How does a small helical protein hold on to a surface where greasy side chains lie next to charged ones? It has to cover the nonpolar patch while leaving each nearby polar group with either water or a partner. That is the problem at this largely helical site on ribonucleoside-diphosphate reductase from Enterovirga sp. DB1703.

The target sequence is: MTRSRLPQRRICERFDMTRGNIGYAVTVGFDGSSPREIFVSTHRNTGEMTALARDAAILASLALQYGCPLHVMQAALTRESDGTAAGLAGAVIDQIIERGIAA

The starting design, a minibinder of 94 residues, is: SKENAKTIIKLFEKFLAALDEDEDEEEDEENDKKIDSIAKSLAKAAKKGGLKSHVADRLESMGNLAKAGPKLRKQVKKNLKSAINILKKFLKSQ

Co-folded model of the target and the binder:
Amino acid sequence: MTRSRLPQRRICERFDMTRGNIGYAVTVGFDGSSPREIFVSTHRNTGEMTALARDAAILASLALQYGCPLHVMQAALTRESDGTAAGLAGAVIDQIIERGIAA
Amino acid sequence: SKENAKTIIKLFEKFLAALDEDEDEEEDEENDKKIDSIAKSLAKAAKKGGLKSHVADRLESMGNLAKAGPKLRKQVKKNLKSAINILKKFLKSQ
């Protein structure tokens, strides 16, 4: 049996998502394999919408930097009756988990 | 640390209380100063806990959105409640 090491360290991952006809660019920053930061920006440069998205991302980043697992964050965020995210922060966390970026 | 996270939760709860006191008063200078003081304490506590500086800086500026009007204040309150819930559930699972 051979032991192998894969040099797969992710510094950041970026993806686009759409919610409510607004496009968002999401960047996930890593420390090794652990997600530690989330940055969210809008494709439209509207000051208030951009600031609200950034503040939601900053609060999520705070939880990550305390070591909170993504699944705990997902469970703590508000859900619609069909199980989908009620807000932007939950939608972003769902996408990070679904895409397997921090599996 | 666990103790630093508890301090952050307490400050978030103070922030929420200040926003609730200002529900029908948009230009209360005394309450605006209270919100600013709490935001500064949040940033200081975050830096002491080793959080990255941009997170601490954005925590300090979050009060500006809360003072911009009732719609933004309501959204800031929702974000604070979510952050409190996340951190409390995390600490409980430790």
């Amino acid at each position: 049996m051979t032991r192998s090491r894969l040099p797969q360290r992710r510094i950041c991952e970026r993806f686009d998502m759409t919610r409510g006809n607004i496009g968002y660019a999401v960047t996930v920053g890593f420390d090794g394999s652990s997600p530690r930061e989330i940055f969210v920006s809008t494709h439209r440069n509207t000051g208030e919408m951009t600031a609200l998205a950034r503040d939601a991302a900053i609060l999520a980043s705070l939880a990550l930097q305390y070591g909170c697992p993504l699944h705990v964050m997902q469970a703590a965020l508000t859900r619609e009756s069909d199980g989908t995210a009620a807000g932007l922060a939950g939608a972003v966390i769902d996408q990070i988990i679904e895409r397997g970026i921090a599996a | 640390s666990k103790e630093n996270a508890k301090t952050i939760i307490k400050l978030f709860e103070k922030f929420l209380a200040a926003l609730d006191e200002d529900e029908d008063e948009e230009e209360d200078e005394e309450n605006d100063k209270k919100i600013d003081s709490i935001a500064k304490s949040l940033a200081k506590a975050a830096k002491k806990g080793g959080l990255k500086s941009h997170v601490a800086d954005r925590l300090e500026s979050m009060g500006n959105l809360a003072k911009a009007g009732p719609k933004l204040r309501k959204q800031v309150k929702k974000n604070l409640k979510s952050a409190i819930n996340i951190l409390k559930k995390f600490l409980k699972s430790q």

Every structure and every verdict on binding here comes from computation, with no experiment behind it. Each variant is compared with the reference, the best design so far, and replacements always refer to the binder.

What happens with K2R and L65T? Binder Lys2 has no lasting contact with the target, while Leu65, in helix 3, rests against target Ala51 and Asp55.

Predicted binding is stronger, and this variant becomes the reference. Arg2 also stays clear of the target, Thr65 only grazes the old partners, and binder Lys89 picks up target Val72. A small polar side chain may suit the neighborhood of an aspartate better than leucine does, though the two replacements cannot be separated.

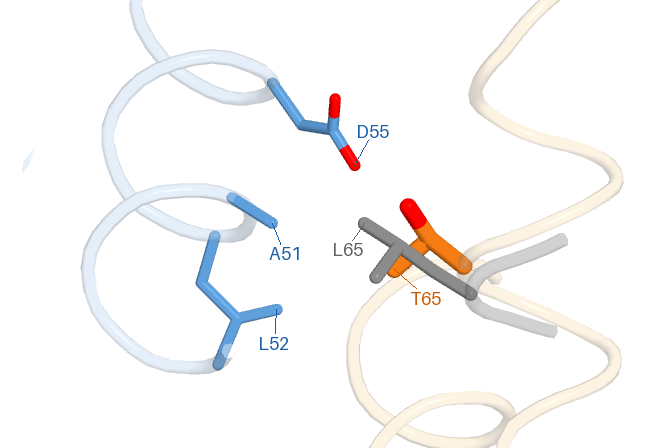
L65T near target Ala51, Leu52 and Asp55, with the old side chain in gray, the new one in orange and target residues in blue. Dashes in these pictures mark polar contacts in a single prediction; the text counts only contacts that most of the models share.

What does F90H do? Binder Phe90, in helix 4, lies across the target stretch from Tyr66 to Pro69.

Predicted binding is about the same, so the reference stays. His90 hydrogen-bonds to the backbone of target Tyr66 and touches Gly67 and Cys68, but no longer Pro69, and binder Lys89 loses target Val72. The polar gain may simply offset the lost packing.

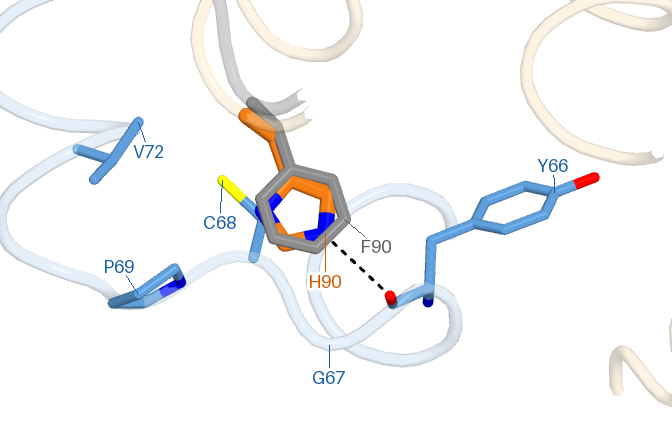
F90H beside target Tyr66, Gly67, Cys68 and Pro69.

How do R58F and S82Y fare together? Binder Arg58, in helix 3, forms a salt bridge with target Asp55 and leans on Ile58 and the like-charged Arg54. Binder Ser82, in helix 4, just brushes target Leu77.

Predicted binding is much weaker, and both are dropped. The variant cannot be placed reliably on the target, so there are no new contacts to read. Losing the salt bridge and crowding the interface with a tyrosine are both plausible causes.

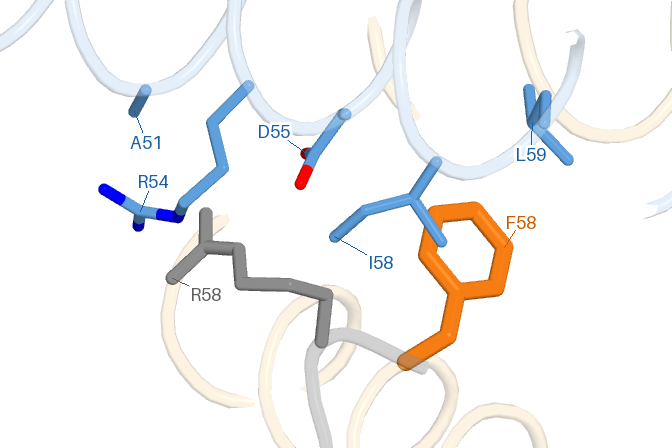
R58F with target Arg54, Asp55 and Ile58.

What about L51N? Binder Leu51 sits in a loop and touches target Leu62 and Tyr66.

Little changes in predicted binding, and Leu51 is retained. Asn51 meets target Leu62 and Gln65, while binder Leu59 and Leu87 lose touch with target Leu62. This loop position may be exposed enough to accept an amide about the size of leucine.

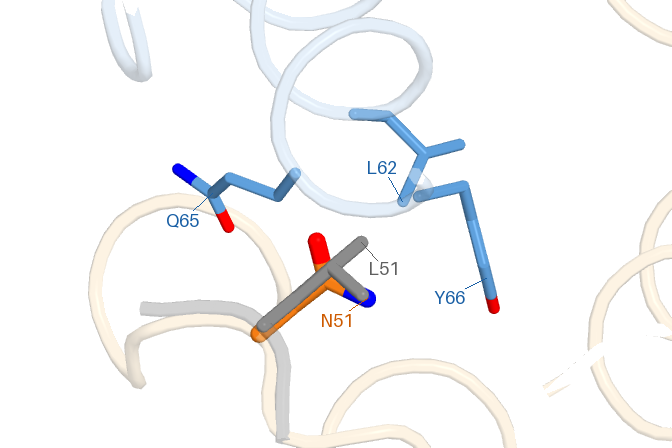
L51N near target Leu62, Gln65 and Tyr66.

What follows from L59Y with K89Q? Binder Leu59, in helix 3, contacts target Leu62, and binder Lys89, in helix 4, lies along target Val72 and Ala76.

The pair gives far weaker predicted binding and is set aside. No trustworthy arrangement of the complex emerges. A bulky, polar-tipped ring may not fit where the leucine does, although the loss of the lysine could also matter.

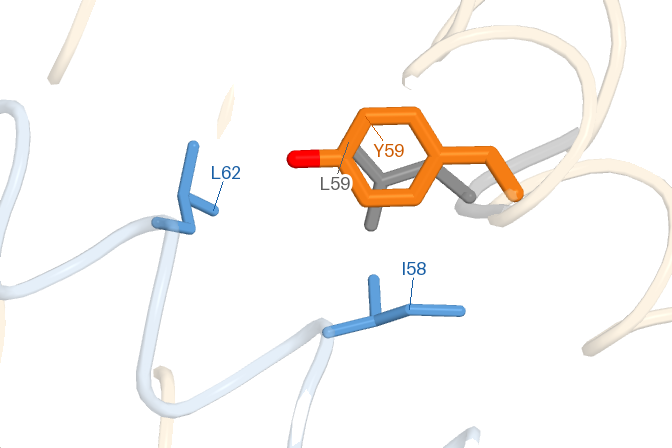
L59Y with target Ile58 and Leu62.

And if R58F is paired with V76K? Binder Arg58 has its salt bridge to target Asp55, whereas Val76, in binder helix 4, makes no consistent target contact.

Again predicted binding is much weaker, with no dependable model of the complex, and the reference stands. The recurrence casts suspicion on Phe58, but a lysine at 76 might independently disturb the binder's fold.

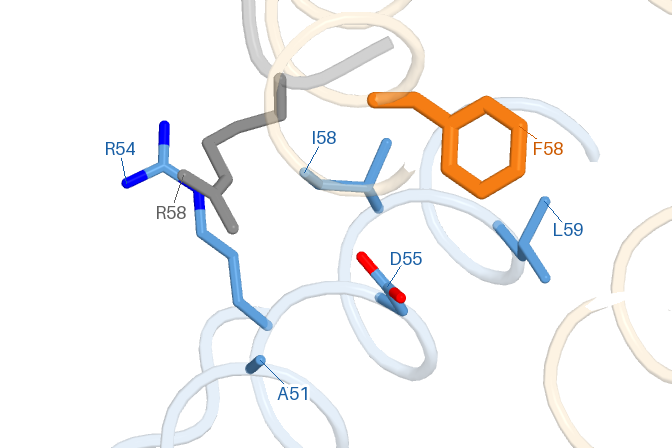
R58F among target Ala51, Arg54, Asp55, Ile58 and Leu59.

What comes of K52A and L59F? Binder Lys52, in the loop, makes a salt bridge with target Glu37 and a backbone hydrogen bond to Gln65. Binder Leu59 touches target Leu62.

Predicted binding is weaker, and neither is kept. The variant's placement is uncertain. Alanine cannot pair with a glutamate, and phenylalanine puts another large ring at 59, so either could be responsible.

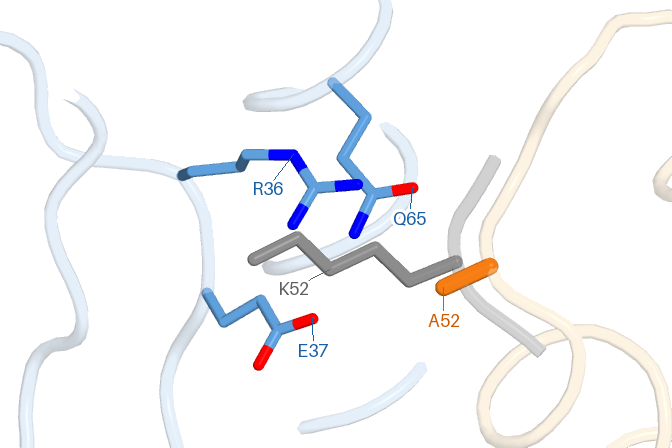
K52A beside target Arg36, Glu37 and Gln65.

What is the effect of H54Y? Binder His54, in helix 3, hydrogen-bonds to target Glu37 and sits against Phe39, both on strands.

Predicted binding is much stronger, making this the reference. Tyr54 keeps those contacts, adds a hydrogen bond to target Gln65 and reaches Ile58, which binder Val55 gives up. Farther off, binder Lys71 gains a salt bridge with target Glu48. The longer side chain probably covers the nonpolar surface while bringing its hydroxyl within reach of both polar partners.

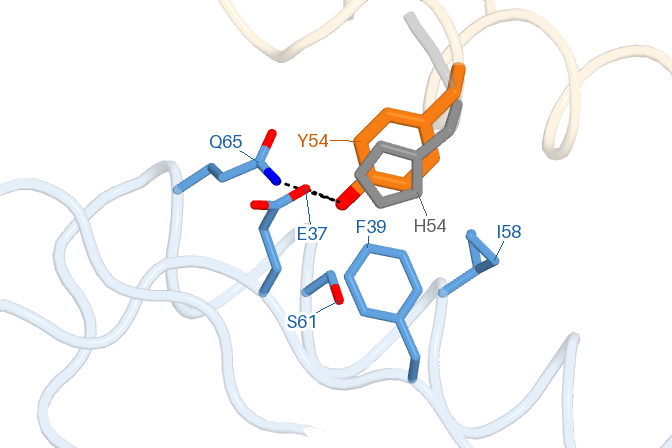
H54Y with target Glu37, Phe39, Ile58 and Gln65.

How does the design respond to V76L and N79Q, both in helix 4? Binder Val76 stays off the target, and Asn79 touches target Leu59.

The result is stronger predicted binding, and both enter the reference. Leu76 still has no regular partner on the target. Gln79 hydrogen-bonds to the backbone of target Leu52 and lies against Asp55 and Ala56. Its extra methylene may supply the necessary reach, though Leu76 could also help by steadying the helix.

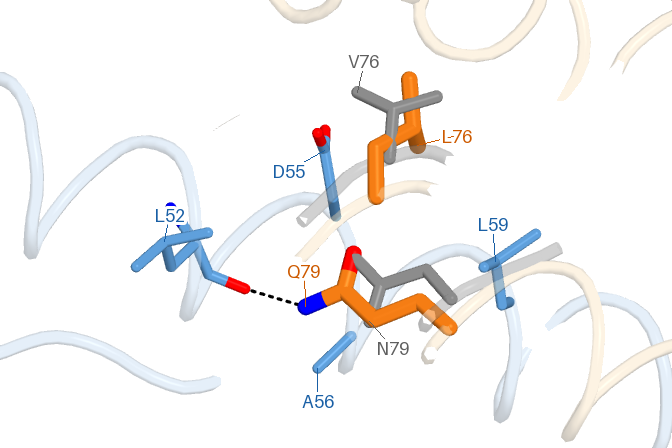
N79Q and V76L with target Leu52, Asp55, Ala56 and Leu59.

What do Y54F and L59F do together? Binder Tyr54 hydrogen-bonds to target Glu37 and Gln65, and binder Leu59 rests on target Leu62.

Binding is predicted to be much weaker, so the reference holds. The complex has no well-defined geometry. The variant both removes a hydrogen-bonding hydroxyl and adds bulk at 59, and the cost cannot be divided between them.

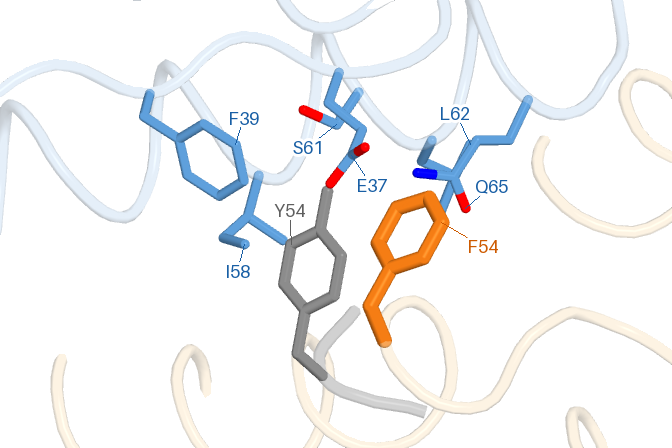
Y54F, with the variant laid onto the earlier design's pose, near target Glu37, Phe39 and Gln65.

Where does R58F with A83V lead? In the present reference, binder Arg58 touches target Ile58 and lies near Arg54. Binder Ala83, in helix 4, meets target Leu59.

It leads to far weaker predicted binding and no reliable placement, and is discarded. Arg58 shows no salt bridge in this reference, so that bond cannot explain every Phe58 result. A flexible, water-friendly side chain may suit this spot better than a ring, or the branched valine may crowd position 83.

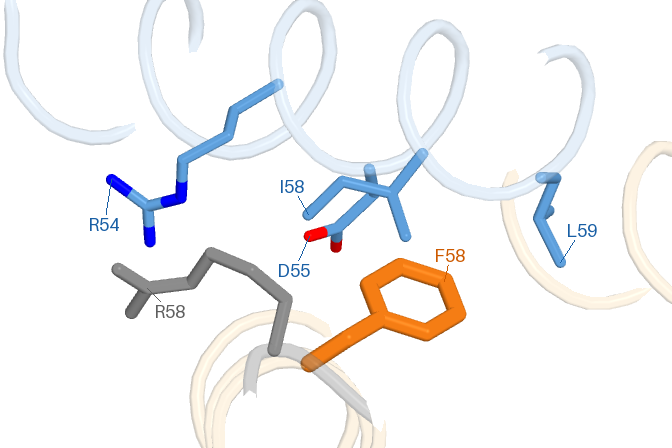
R58F near target Arg54, Asp55, Ile58 and Leu59.

What about Y54I with Q75R? Binder Tyr54 spans target Glu37, Phe39, Ile58 and Gln65, while Gln75, in binder helix 4, contacts target Leu52.

Predicted binding becomes much weaker, and neither is carried forward. Arg75 keeps the contact with target Leu52, but Ile54 only skims Glu37 and Phe39. Elsewhere, binder Leu59 and Asn85 gain contacts and Lys89 loses one. The likeliest cause is that isoleucine has neither the reach nor the hydroxyl of tyrosine.

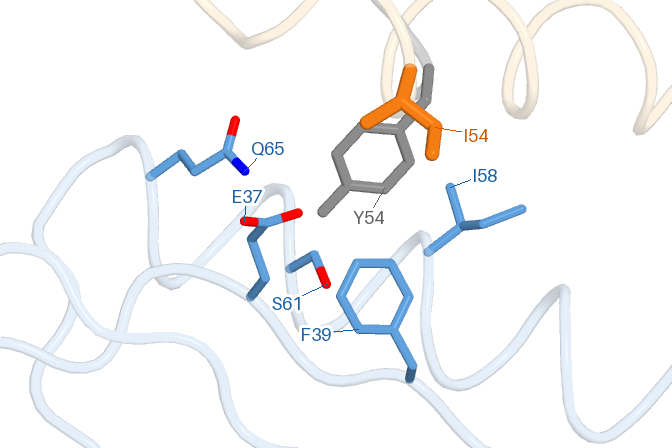
Y54I with target Glu37, Phe39, Ile58 and Gln65.

How do T65H and L72V compare with the reference? Binder Thr65 by now hydrogen-bonds to target Asp55, and Leu72, in binder helix 4, touches target Glu48 and Leu52.

Predicted binding is essentially level, and the reference is unchanged. His65 keeps the hydrogen bond and settles against target Ala51, while Val72 loses Leu52. Binder Gln79 and Asn85 gain hydrogen bonds to the backbone of target Ala56 and Ala76, respectively. Gains and losses may cancel.

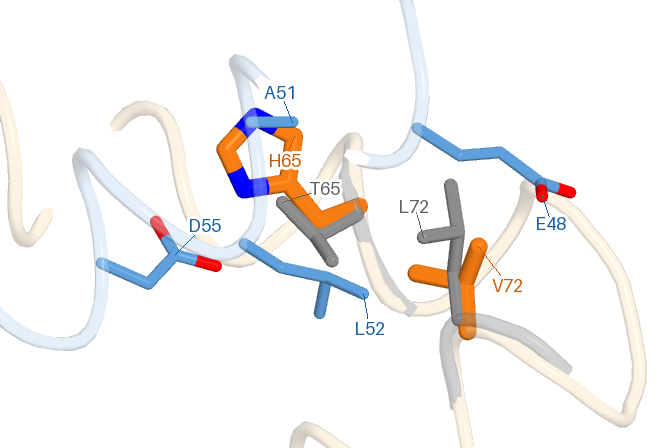
T65H and L72V beside target Glu48, Ala51, Leu52 and Asp55.

What does A83S change? The methyl group of binder Ala83 sits against target Leu59.

It makes no real difference to predicted binding, so alanine stays. Ser83 holds the same contact, presumably because it is nearly as small.

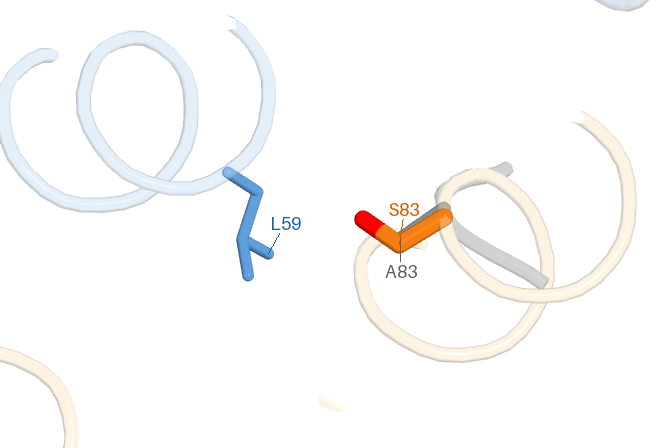
A83S next to target Leu59.

What happens with Y54F alone? Binder Tyr54 offers its ring to target Phe39 and Ile58, and its hydroxyl to Glu37 and Gln65.

Predicted binding is much weaker, and tyrosine remains. Phe54 still touches target Glu37, Phe39 and Ile58 and adds Ser61, but the hydrogen bonds vanish, and binder Lys89 loses target Ala75. Since only the hydroxyl is removed, its bonds appear central to the value of Tyr54.

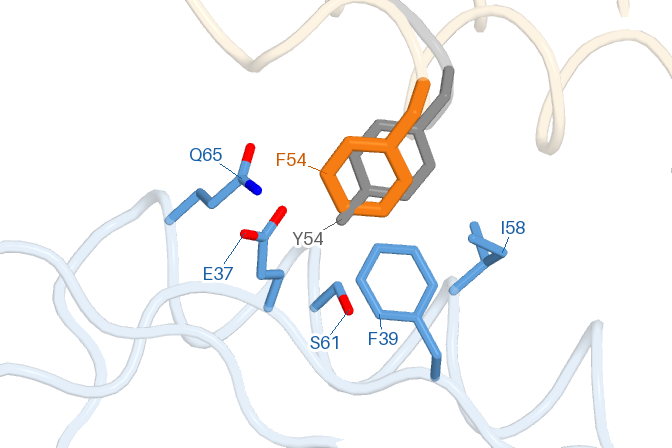
Y54F among target Glu37, Phe39, Ile58, Ser61 and Gln65.

And A83E? Binder Ala83 again starts out facing target Leu59.

This variant has far weaker predicted binding, cannot be positioned with any certainty and is not kept. Given that serine is tolerated, the trouble probably lies in glutamate's size or in burying its charge against a leucine.

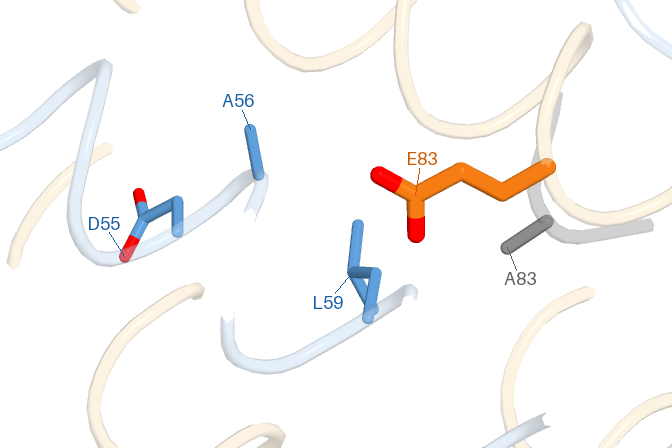
A83E, with the variant laid onto the earlier design's pose, near target Asp55, Ala56 and Leu59.

What results from N4M and L72M? Binder Asn4, in helix 1, touches and hydrogen-bonds to target Tyr66. Binder Leu72 contacts target Glu48 and Leu52.

Predicted binding comes out weaker, leaving the reference in place. Met72 keeps both partners, but Met4 hardly reaches target Tyr66. Binder Asn85 gains a bond to the backbone of target Ala76, and binder Lys89 loses target Val72. The missing Asn4 hydrogen bond is a reasonable suspect, though it is not tested alone.

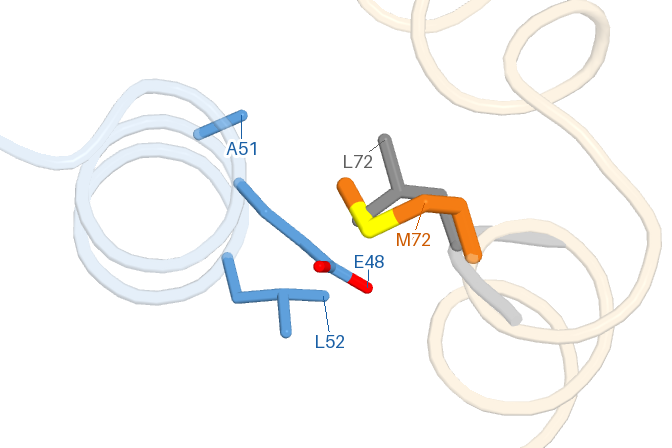
L72M with target Glu48, Ala51 and Leu52.

How do A5I and I8M fare in helix 1? Binder Ala5 touches target Tyr66, and binder Ile8 touches target Leu62 and Tyr66.

Predicted binding is stronger, and the variant takes over as the reference. Ile5 and Met8 both lie against target Tyr66, and position 8 no longer meets Leu62. The contacts alone do not explain the gain, but the pair may fit more snugly around the ring.

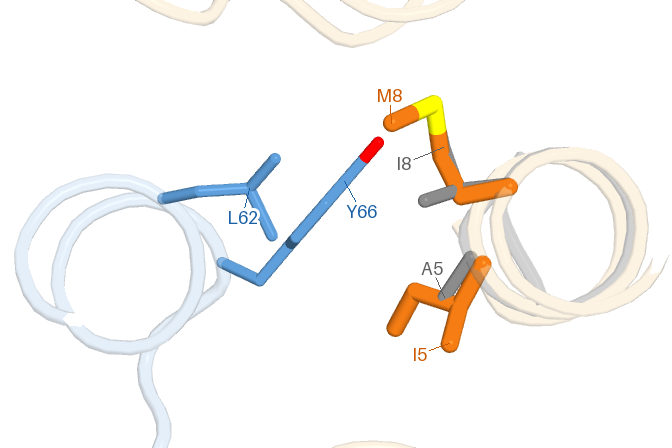
I8M and A5I beside target Leu62 and Tyr66.

What do K52S and F90Y bring? Binder Lys52 pairs with target Glu37 and bonds through its backbone to Gln65. Binder Phe90 covers target Tyr66 through Pro69.

They bring weaker predicted binding and are dropped. Tyr90 keeps the packing and adds hydrogen bonds to the backbone of target Tyr66 and Gly67. Ser52 bonds to target Gln65, but the salt bridge is gone, and binder Tyr54 loses its hydrogen bonds to target Glu37 and Gln65. This suggests that Lys52 helps organize that polar cluster.

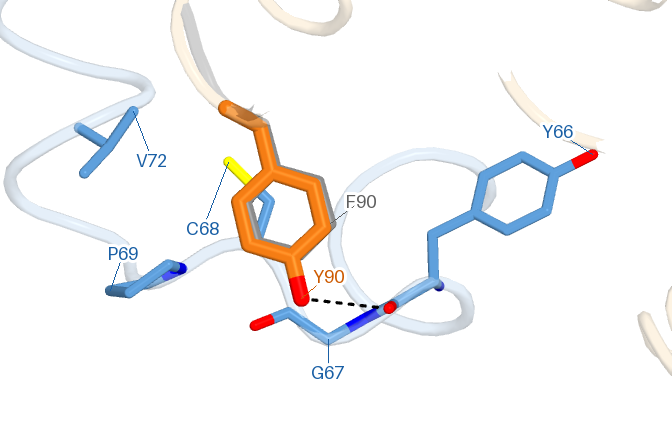
F90Y with target Tyr66, Gly67, Cys68 and Pro69.

Which design is best overall? It carries K2R, A5I, I8M, H54Y, L65T, V76L and N79Q. Its predicted binding is much stronger than that of the starting design, and its interface is modelled with confidence.

Its sequence is: SRENIKTMIKLFEKFLAALDEDEDEEEDEENDKKIDSIAKSLAKAAKKGGLKSYVADRLESMGNTAKAGPKLRKQLKKQLKSAINILKKFLKSQ

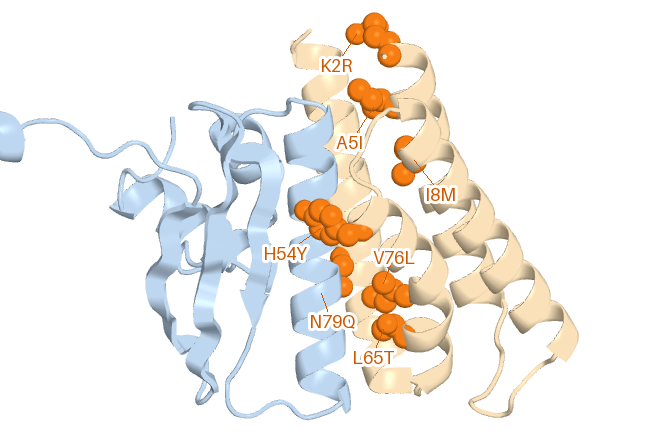
The whole final complex, with the target in pale blue, the binder in pale orange and side chains that differ from the start as orange spheres.

What does this target want from a binder? Most clearly, the predictions favor tyrosine at binder position 54, with its ring against target Phe39 and Ile58 and its hydroxyl bonded to Glu37 and Gln65, and with binder Lys52 alongside. They favor nonpolar cover for target Leu59, Leu62 and Tyr66, supplied by binder residues including Ile5, Met8, Phe12, Leu59, Leu87 and Phe90. Around that patch, the best design uses polar partners: binder Asn4 for target Tyr66, binder Thr65 for target Asp55, binder Lys71 for target Glu48, and binder Gln79 for the backbone of target Leu52.

The predictions leave room for asparagine at binder position 51 and histidine at 90, and favor a small residue, alanine or serine, at 83. They argue directly against removing the hydroxyl at 54 or placing glutamate at 83. Aromatic rings at 58 or 59 and short side chains at 52 also look best avoided, although that evidence comes only from paired replacements.